Nanobody recognition of a divalent cation tolerance protein

The target is a divalent cation tolerance protein from Streptomycetaceae.

Target sequence: MSDEARILTVLTTTDDEAKARELAAGAIRQRVAACAQISAPVTSVYRWEGEVQSDPEWQVLFKTGEARYDDLEAYIRQAHDYDVPEIIATRVVRGGADYLAWVVEETSAPGT

Starting nanobody binder, numbered sequentially along the chain: EVQLVESGGGLVQAGGSLRLSCVASGITISDNLMAWYRQPPGNERDWVATILNDNPNYADSVKGRFTVSRDNAKNTLYLQMNSLEPEDTATYYCWDTYNRIWGQGTLVTVSS

However plausible they seem, all structures and binding effects here are computed predictions, not measurements.

1. Introduced into the binder, L52→E gives a predicted affinity that is compromised. In CDR2 of the parent, the best design so far, L52 packs against Y75 and Q78 on a target helix. The variant has no reliable pose, but a carboxylate is costly to remove from water and probably replaces leucine poorly beside an aromatic ring. The parent is kept.

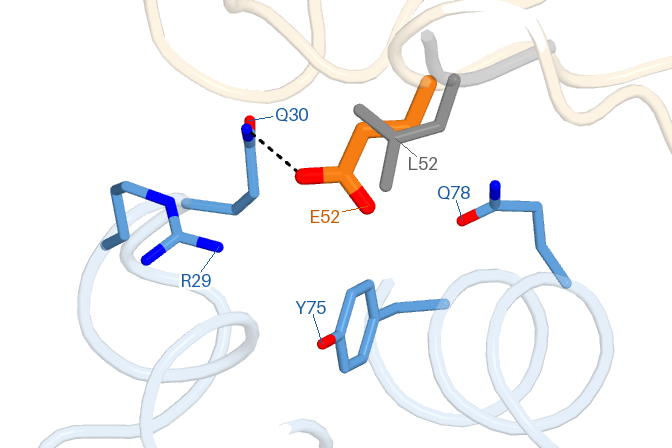
L52→E near target R29, Q30, Y75 and Q78, with the old side chain gray, the new one orange and target residues blue. Throughout, dashed lines are the polar contacts of just the one model drawn; only those that persist from model to model count as bonds in the text.

2. L33→T probably leaves the binder holding the target far less tightly, as modelled. L33, in CDR1, rests against target Q30, Y75 and Q78, while its backbone hydrogen-bonds to Q30. Threonine is shorter, more polar and branched next to the backbone, so it may fail to span these residues. Its placement is uncertain, and leucine stays.

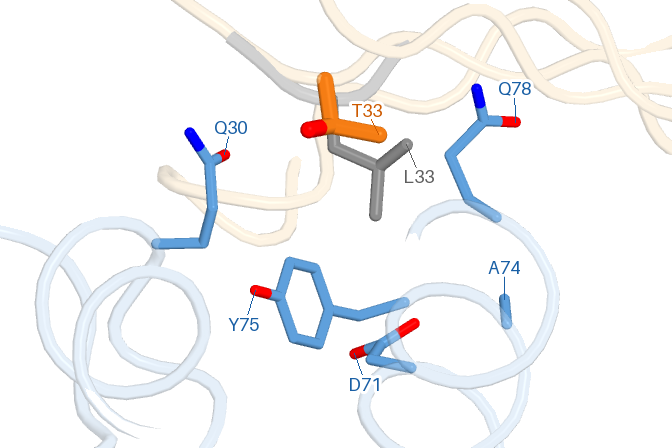
L33→T overlaid on the parent's pose, with target Q30, D71, A74, Y75 and Q78.

3. Per the model, N99→W probably boosts affinity for the target. Asparagine at this CDR3 position only grazes A109 and P110, in a loop near the target's C-terminus, whereas tryptophan packs against P110. Aromatic faces pair well with proline rings, and the added nonpolar contact is a likely source of the gain. This variant becomes the parent.

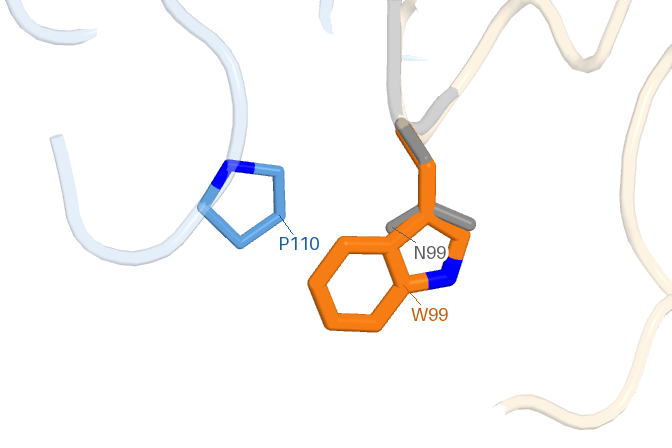
N99→W beside target P110.

4. Put simply, Y98→Q + R100→S is predicted to make the binder stick far less tightly. In the parent's CDR3, Y98 lies against target R29, Q30, R31 and P110, and R100 against target R68 and A109. Both replacements offer less packing surface, but with two changes and no trustworthy pose, the loss cannot be apportioned. Neither is kept.

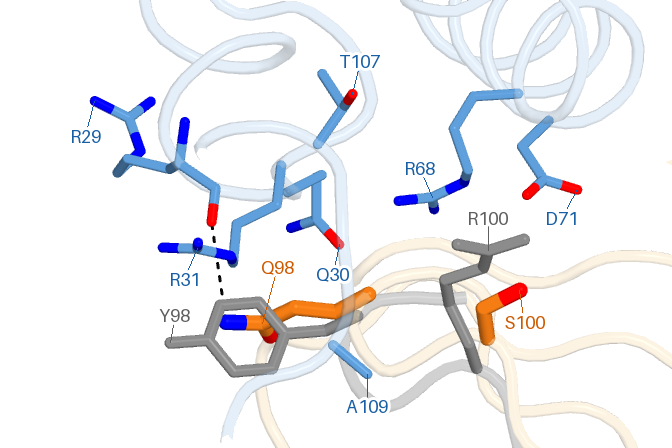
Y98→Q + R100→S with target R29, Q30, R31, R68, D71, T107 and A109.

5. Introducing T97→Q + R100→Q is expected to lower binding sharply. T97, in CDR3, packs on target D71 and hydrogen-bonds through its backbone to target R68. Replacing binder R100 removes a positive charge close to that same arginine, which might seem helpful, yet any relief is evidently insufficient. The model cannot place the variant with confidence, and the parent stands.

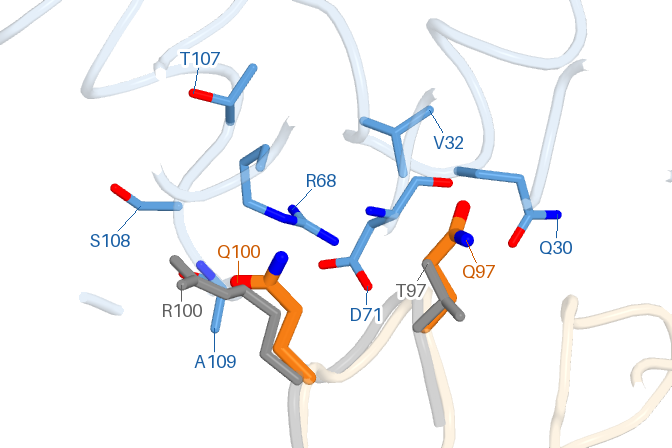
T97→Q + R100→Q overlaid on the parent's pose, with target Q30, V32, R68, D71, T107, S108 and A109.

6. The prediction for N32→Y + W99→N is a much worse binder, and the pair is dropped. N32, in CDR1, only brushes target Q30, while W99 covers target P110. No dependable pose emerges. Undoing step 3 presumably accounts for part of the loss, and the bulky tyrosine may add to it.

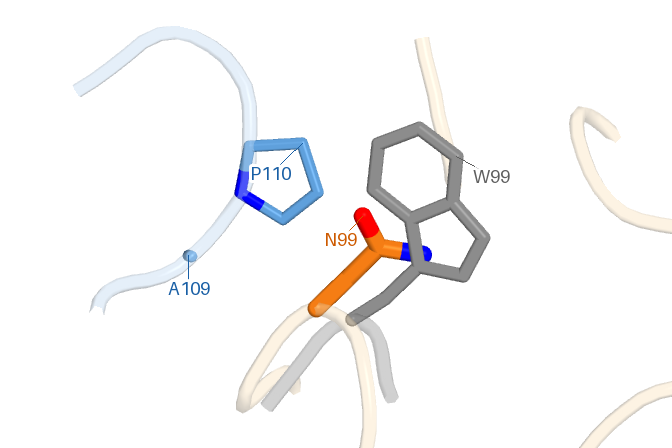
W99→N near target A109 and P110.

7. Introduced into the binder, Y98→W gives a computed affinity that is severely compromised. The parent's tyrosine fits against target R29, Q30, R31 and P110. Tryptophan preserves aromatic character, but its larger double ring may not fit the same space, and its pose is unresolved. What helps at position 99 does not transfer next door, so Y98 stays.

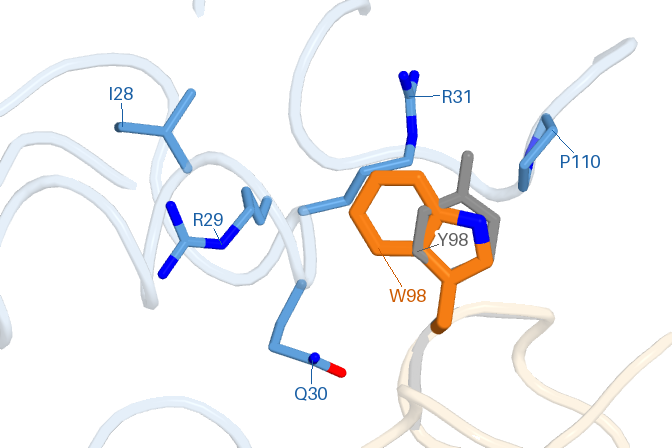
Y98→W overlaid on the parent's pose, with target I28, R29, Q30, R31 and P110.

8. I51→T + W95→N probably leaves the binder attached far less tightly, by prediction. I51, in CDR2, scarcely reaches target Q78, whereas W95, in CDR3, both packs on and hydrogen-bonds to target D71. Asparagine lacks the indole's reach and surface, and either change could disturb the nanobody's own packing. The complex is too uncertain to tell, and both are discarded.

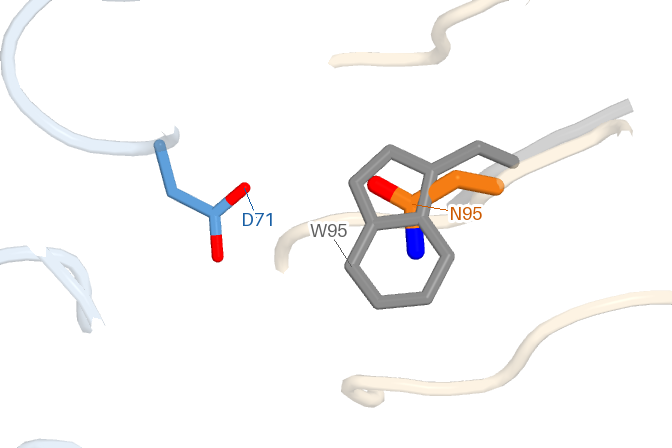
W95→N beside target D71.

9. Per the model, L52→S + R100→N probably lowers affinity a great deal. Short polar side chains replace the leucine against target Y75 and Q78 and the arginine against target R68 and A109. Packing may thus suffer at two separate patches, although there is no credible pose to confirm it. The parent is unchanged.

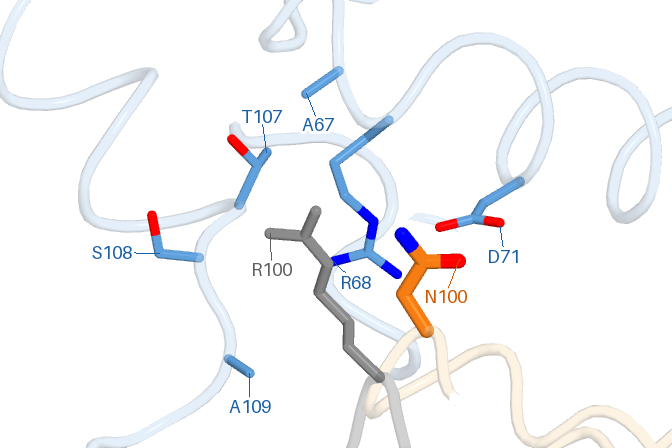
R100→N with target A67, R68, D71, T107, S108 and A109.

10. Put simply, I51→M + N55→G makes the modelled binder stick much less tightly. In CDR2, I51 is marginal to the interface, and N55 hydrogen-bonds through its backbone to target Q78. Glycine could still form that bond, so the contacts offer no clear explanation, and the variant's pose is doubtful. A looser loop is one possibility. Neither change survives.

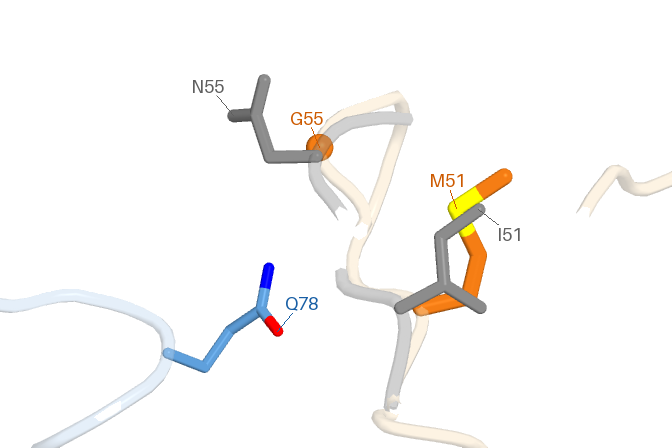
I51→M + N55→G near target Q78.

11. Introducing R100→G is predicted to lower binding steeply, leaving no reliable pose. This step isolates the binder arginine that packs on target R68 and A109. Its long side chain may contribute more than the like charges cost, or glycine may make CDR3 too flexible. The former reading also fits the serine, glutamine and asparagine variants, though each carries a second change. R100 is retained.

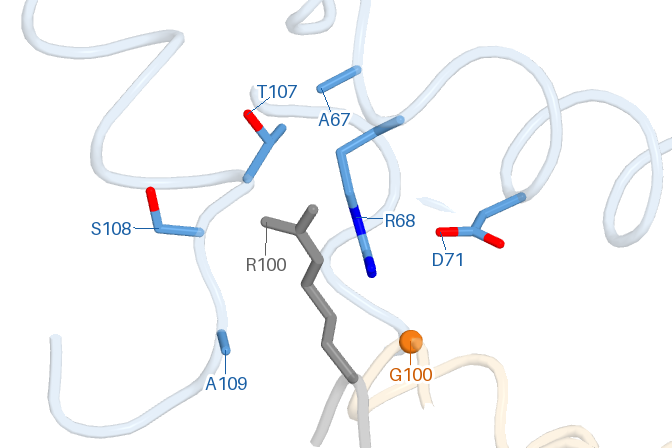
R100→G with target A67, R68, D71, T107, S108 and A109.

12. For D31→L + P56→H, the forecast is a far worse binder. D31, in CDR1, hydrogen-bonds to target Q30 through its backbone, and P56, in CDR2, has only glancing contact with target Q78. Neither side chain packs appreciably on the target, so the contacts do not explain the loss. Loop shape may matter, but the variant's pose is unsettled. The pair is set aside.

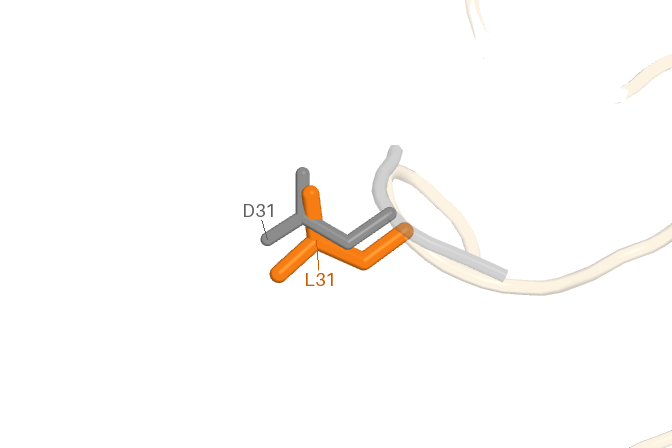
D31→L, with no target residue close enough to be drawn.

13. Introduced into the binder, L33→I gives a predicted affinity that is badly compromised. In the current parent, L33 packs on target Y75 and Q78 and keeps its backbone bond to Q30. Isoleucine is equally large and nonpolar but, like threonine, branches beside the backbone. Although no firm pose is found, this suggests that shape matters here. Leucine remains.

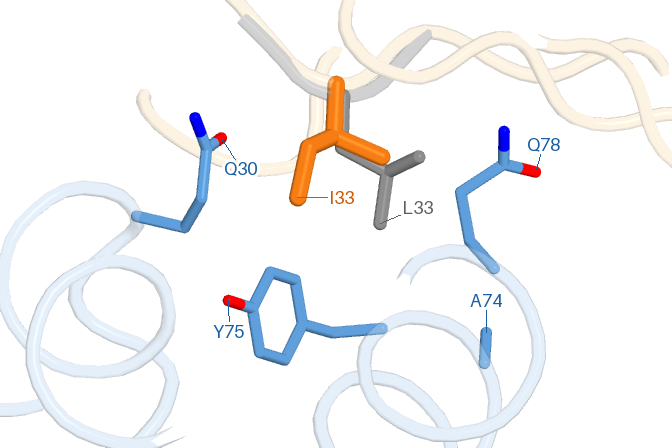
L33→I overlaid on the parent's pose, with target Q30, A74, Y75 and Q78.

14. According to the prediction, L52→N + P56→H leaves the binder gripping far less tightly, in no well-defined pose. Asparagine resembles leucine in outline but presents a polar amide to target Y75 and Q78. As with glutamate and serine, lost nonpolar contact is a plausible cause, although removing the peripheral proline could also contribute. The parent is kept.

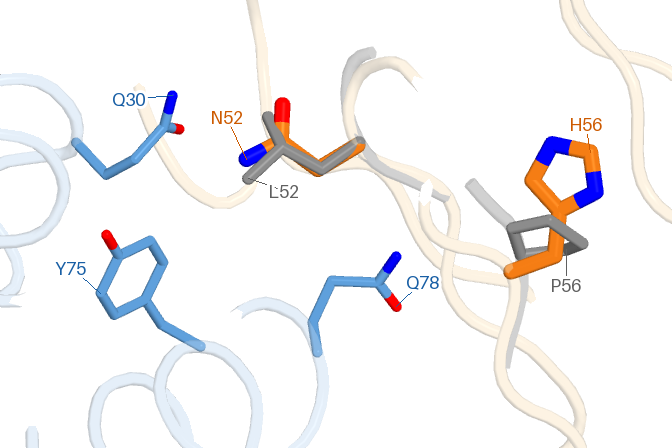
L52→N + P56→H overlaid on the parent's pose, with target Q30, Y75 and Q78.

15. Per the model, L33→R + Y98→L probably lowers affinity drastically. The first change brings charge to leucine's seat on target Y75 and Q78. The second replaces the flat ring against target R29, Q30, R31 and P110 with a branched chain. Either could be responsible, as the new contacts cannot be established, and neither is adopted.

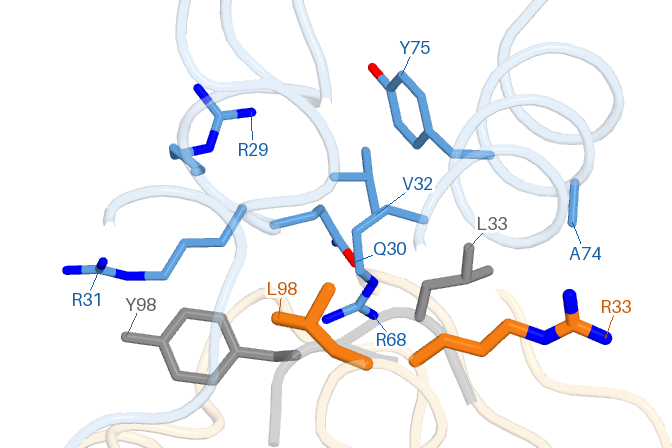
L33→R + Y98→L with target R29, Q30, R31, V32, R68, A74 and Y75.

16. Put simply, T50→L + N57→Y is expected to make the binder stick far less tightly. In the parent's CDR2, T50 hydrogen-bonds to target Q78, and N57 lightly touches target R77 and Q78. Leucine has no hydroxyl for that bond, and two larger side chains may crowd the helix. No convincing pose tests this idea, and the parent carries on.

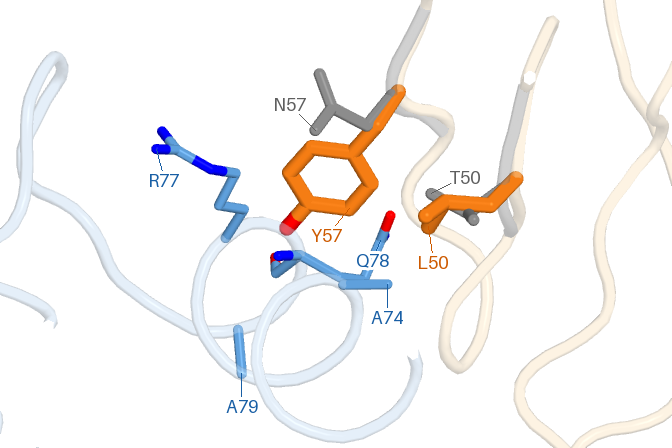
T50→L + N57→Y overlaid on the parent's pose, with target A74, R77, Q78 and A79.

17. Introducing L33→Y + W99→P is computed to lower binding greatly. A rigid ring may be too wide for leucine's place against target Y75 and Q78, while proline gives up the indole that covers target P110 and constrains the CDR3 backbone. The variant cannot be positioned reliably, and both changes are rejected.

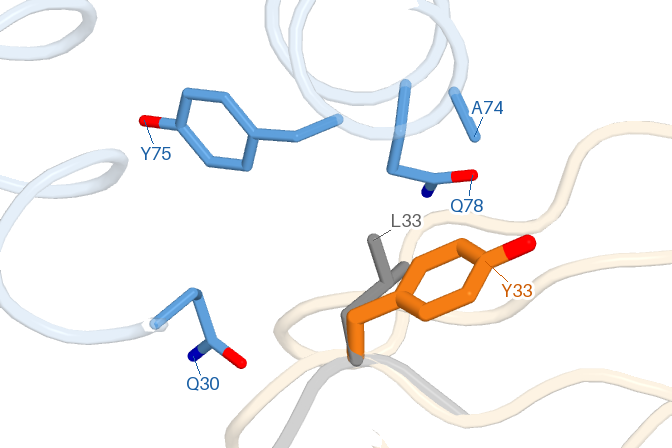
L33→Y overlaid on the parent's pose, with target Q30, A74, Y75 and Q78.

18. The prediction for N57→K + Y98→P is a better binder, which becomes the parent. Where N57 only skims target R77 and Q78, K57 packs on Q78. P98 keeps tyrosine's contacts with target Q30 and R31 but not R29 or P110. Also lost are W95's hydrogen bond to target D71, T97's packing on D71 and R100's packing on target A109. Lysine's reach or a CDR3 stiffened by proline may outweigh these losses, but neither change is tested alone.

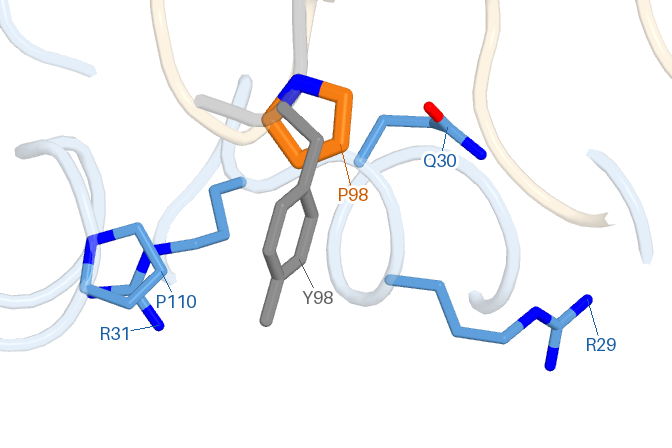
Y98→P with target R29, Q30, R31 and P110.

19. Introduced into the binder, L33→M + N55→K gives a predicted affinity that is improved, and both changes are kept. M33 retains leucine's backbone bond to target Q30 and its packing on Q30, Y75 and Q78, and also reaches A74. K55 preserves the backbone bond to target Q78. Nearby, binder T50 trades its hydrogen bond to Q78 for packing, and K57 gains a hydrogen bond to the backbone of target R77. Slender, flexible methionine may fit where branched, charged or aromatic replacements do not, but the credit belongs to the pair.

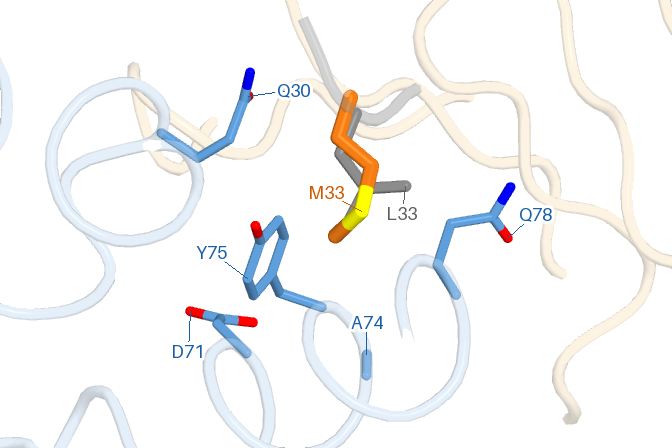
L33→M with target Q30, D71, A74, Y75 and Q78.

The best design overall carries L33→M + N55→K + N57→K + Y98→P + N99→W. It is predicted to bind far better than the starting nanobody, with moderate confidence in the modelled interface.

Final binder sequence: EVQLVESGGGLVQAGGSLRLSCVASGITISDNMMAWYRQPPGNERDWVATILNDKPKYADSVKGRFTVSRDNAKNTLYLQMNSLEPEDTATYYCWDTPWRIWGQGTLVTVSS

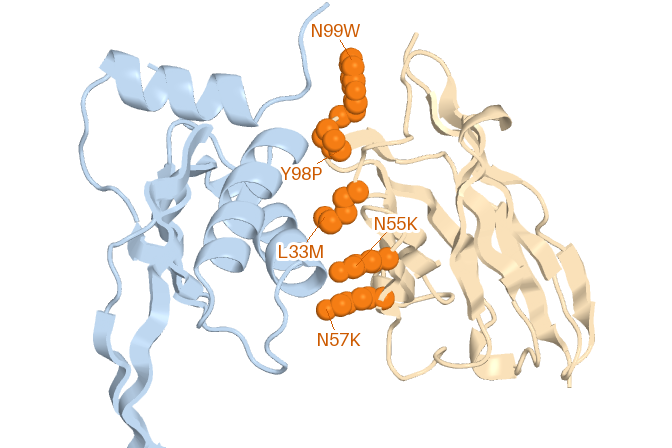
The whole final complex, with the target pale blue, the binder pale orange and side chains that differ from the start as orange spheres.

On the target's helical patch of Q30, A74, Y75 and Q78, the predictions favor nonpolar side chains of the right shape: methionine or leucine at binder position 33, and leucine at 52. A small threonine at 50 and lysines at 55 and 57 accompany them around target R77 and Q78, although the lysines' separate contributions are unknown. Backbone hydrogen bonds tie binder positions 31 and 33 to target Q30, 55 to Q78 and 97 to R68, so loop conformation probably matters as well.

In CDR3, the predictions favor tryptophan at 99 against target P110, the only gain traced to a single change. They also favor proline at 98 against target Q30 and R31, at least together with K57, and keeping arginine at 100 despite the like charge of target R68. They disfavor threonine or isoleucine at 33, glutamate at 52, tryptophan at 98 and glycine at 100. On the weaker evidence of paired changes, it also seems best to avoid arginine or tyrosine at 33, other polar residues at 52 and shorter side chains at 100.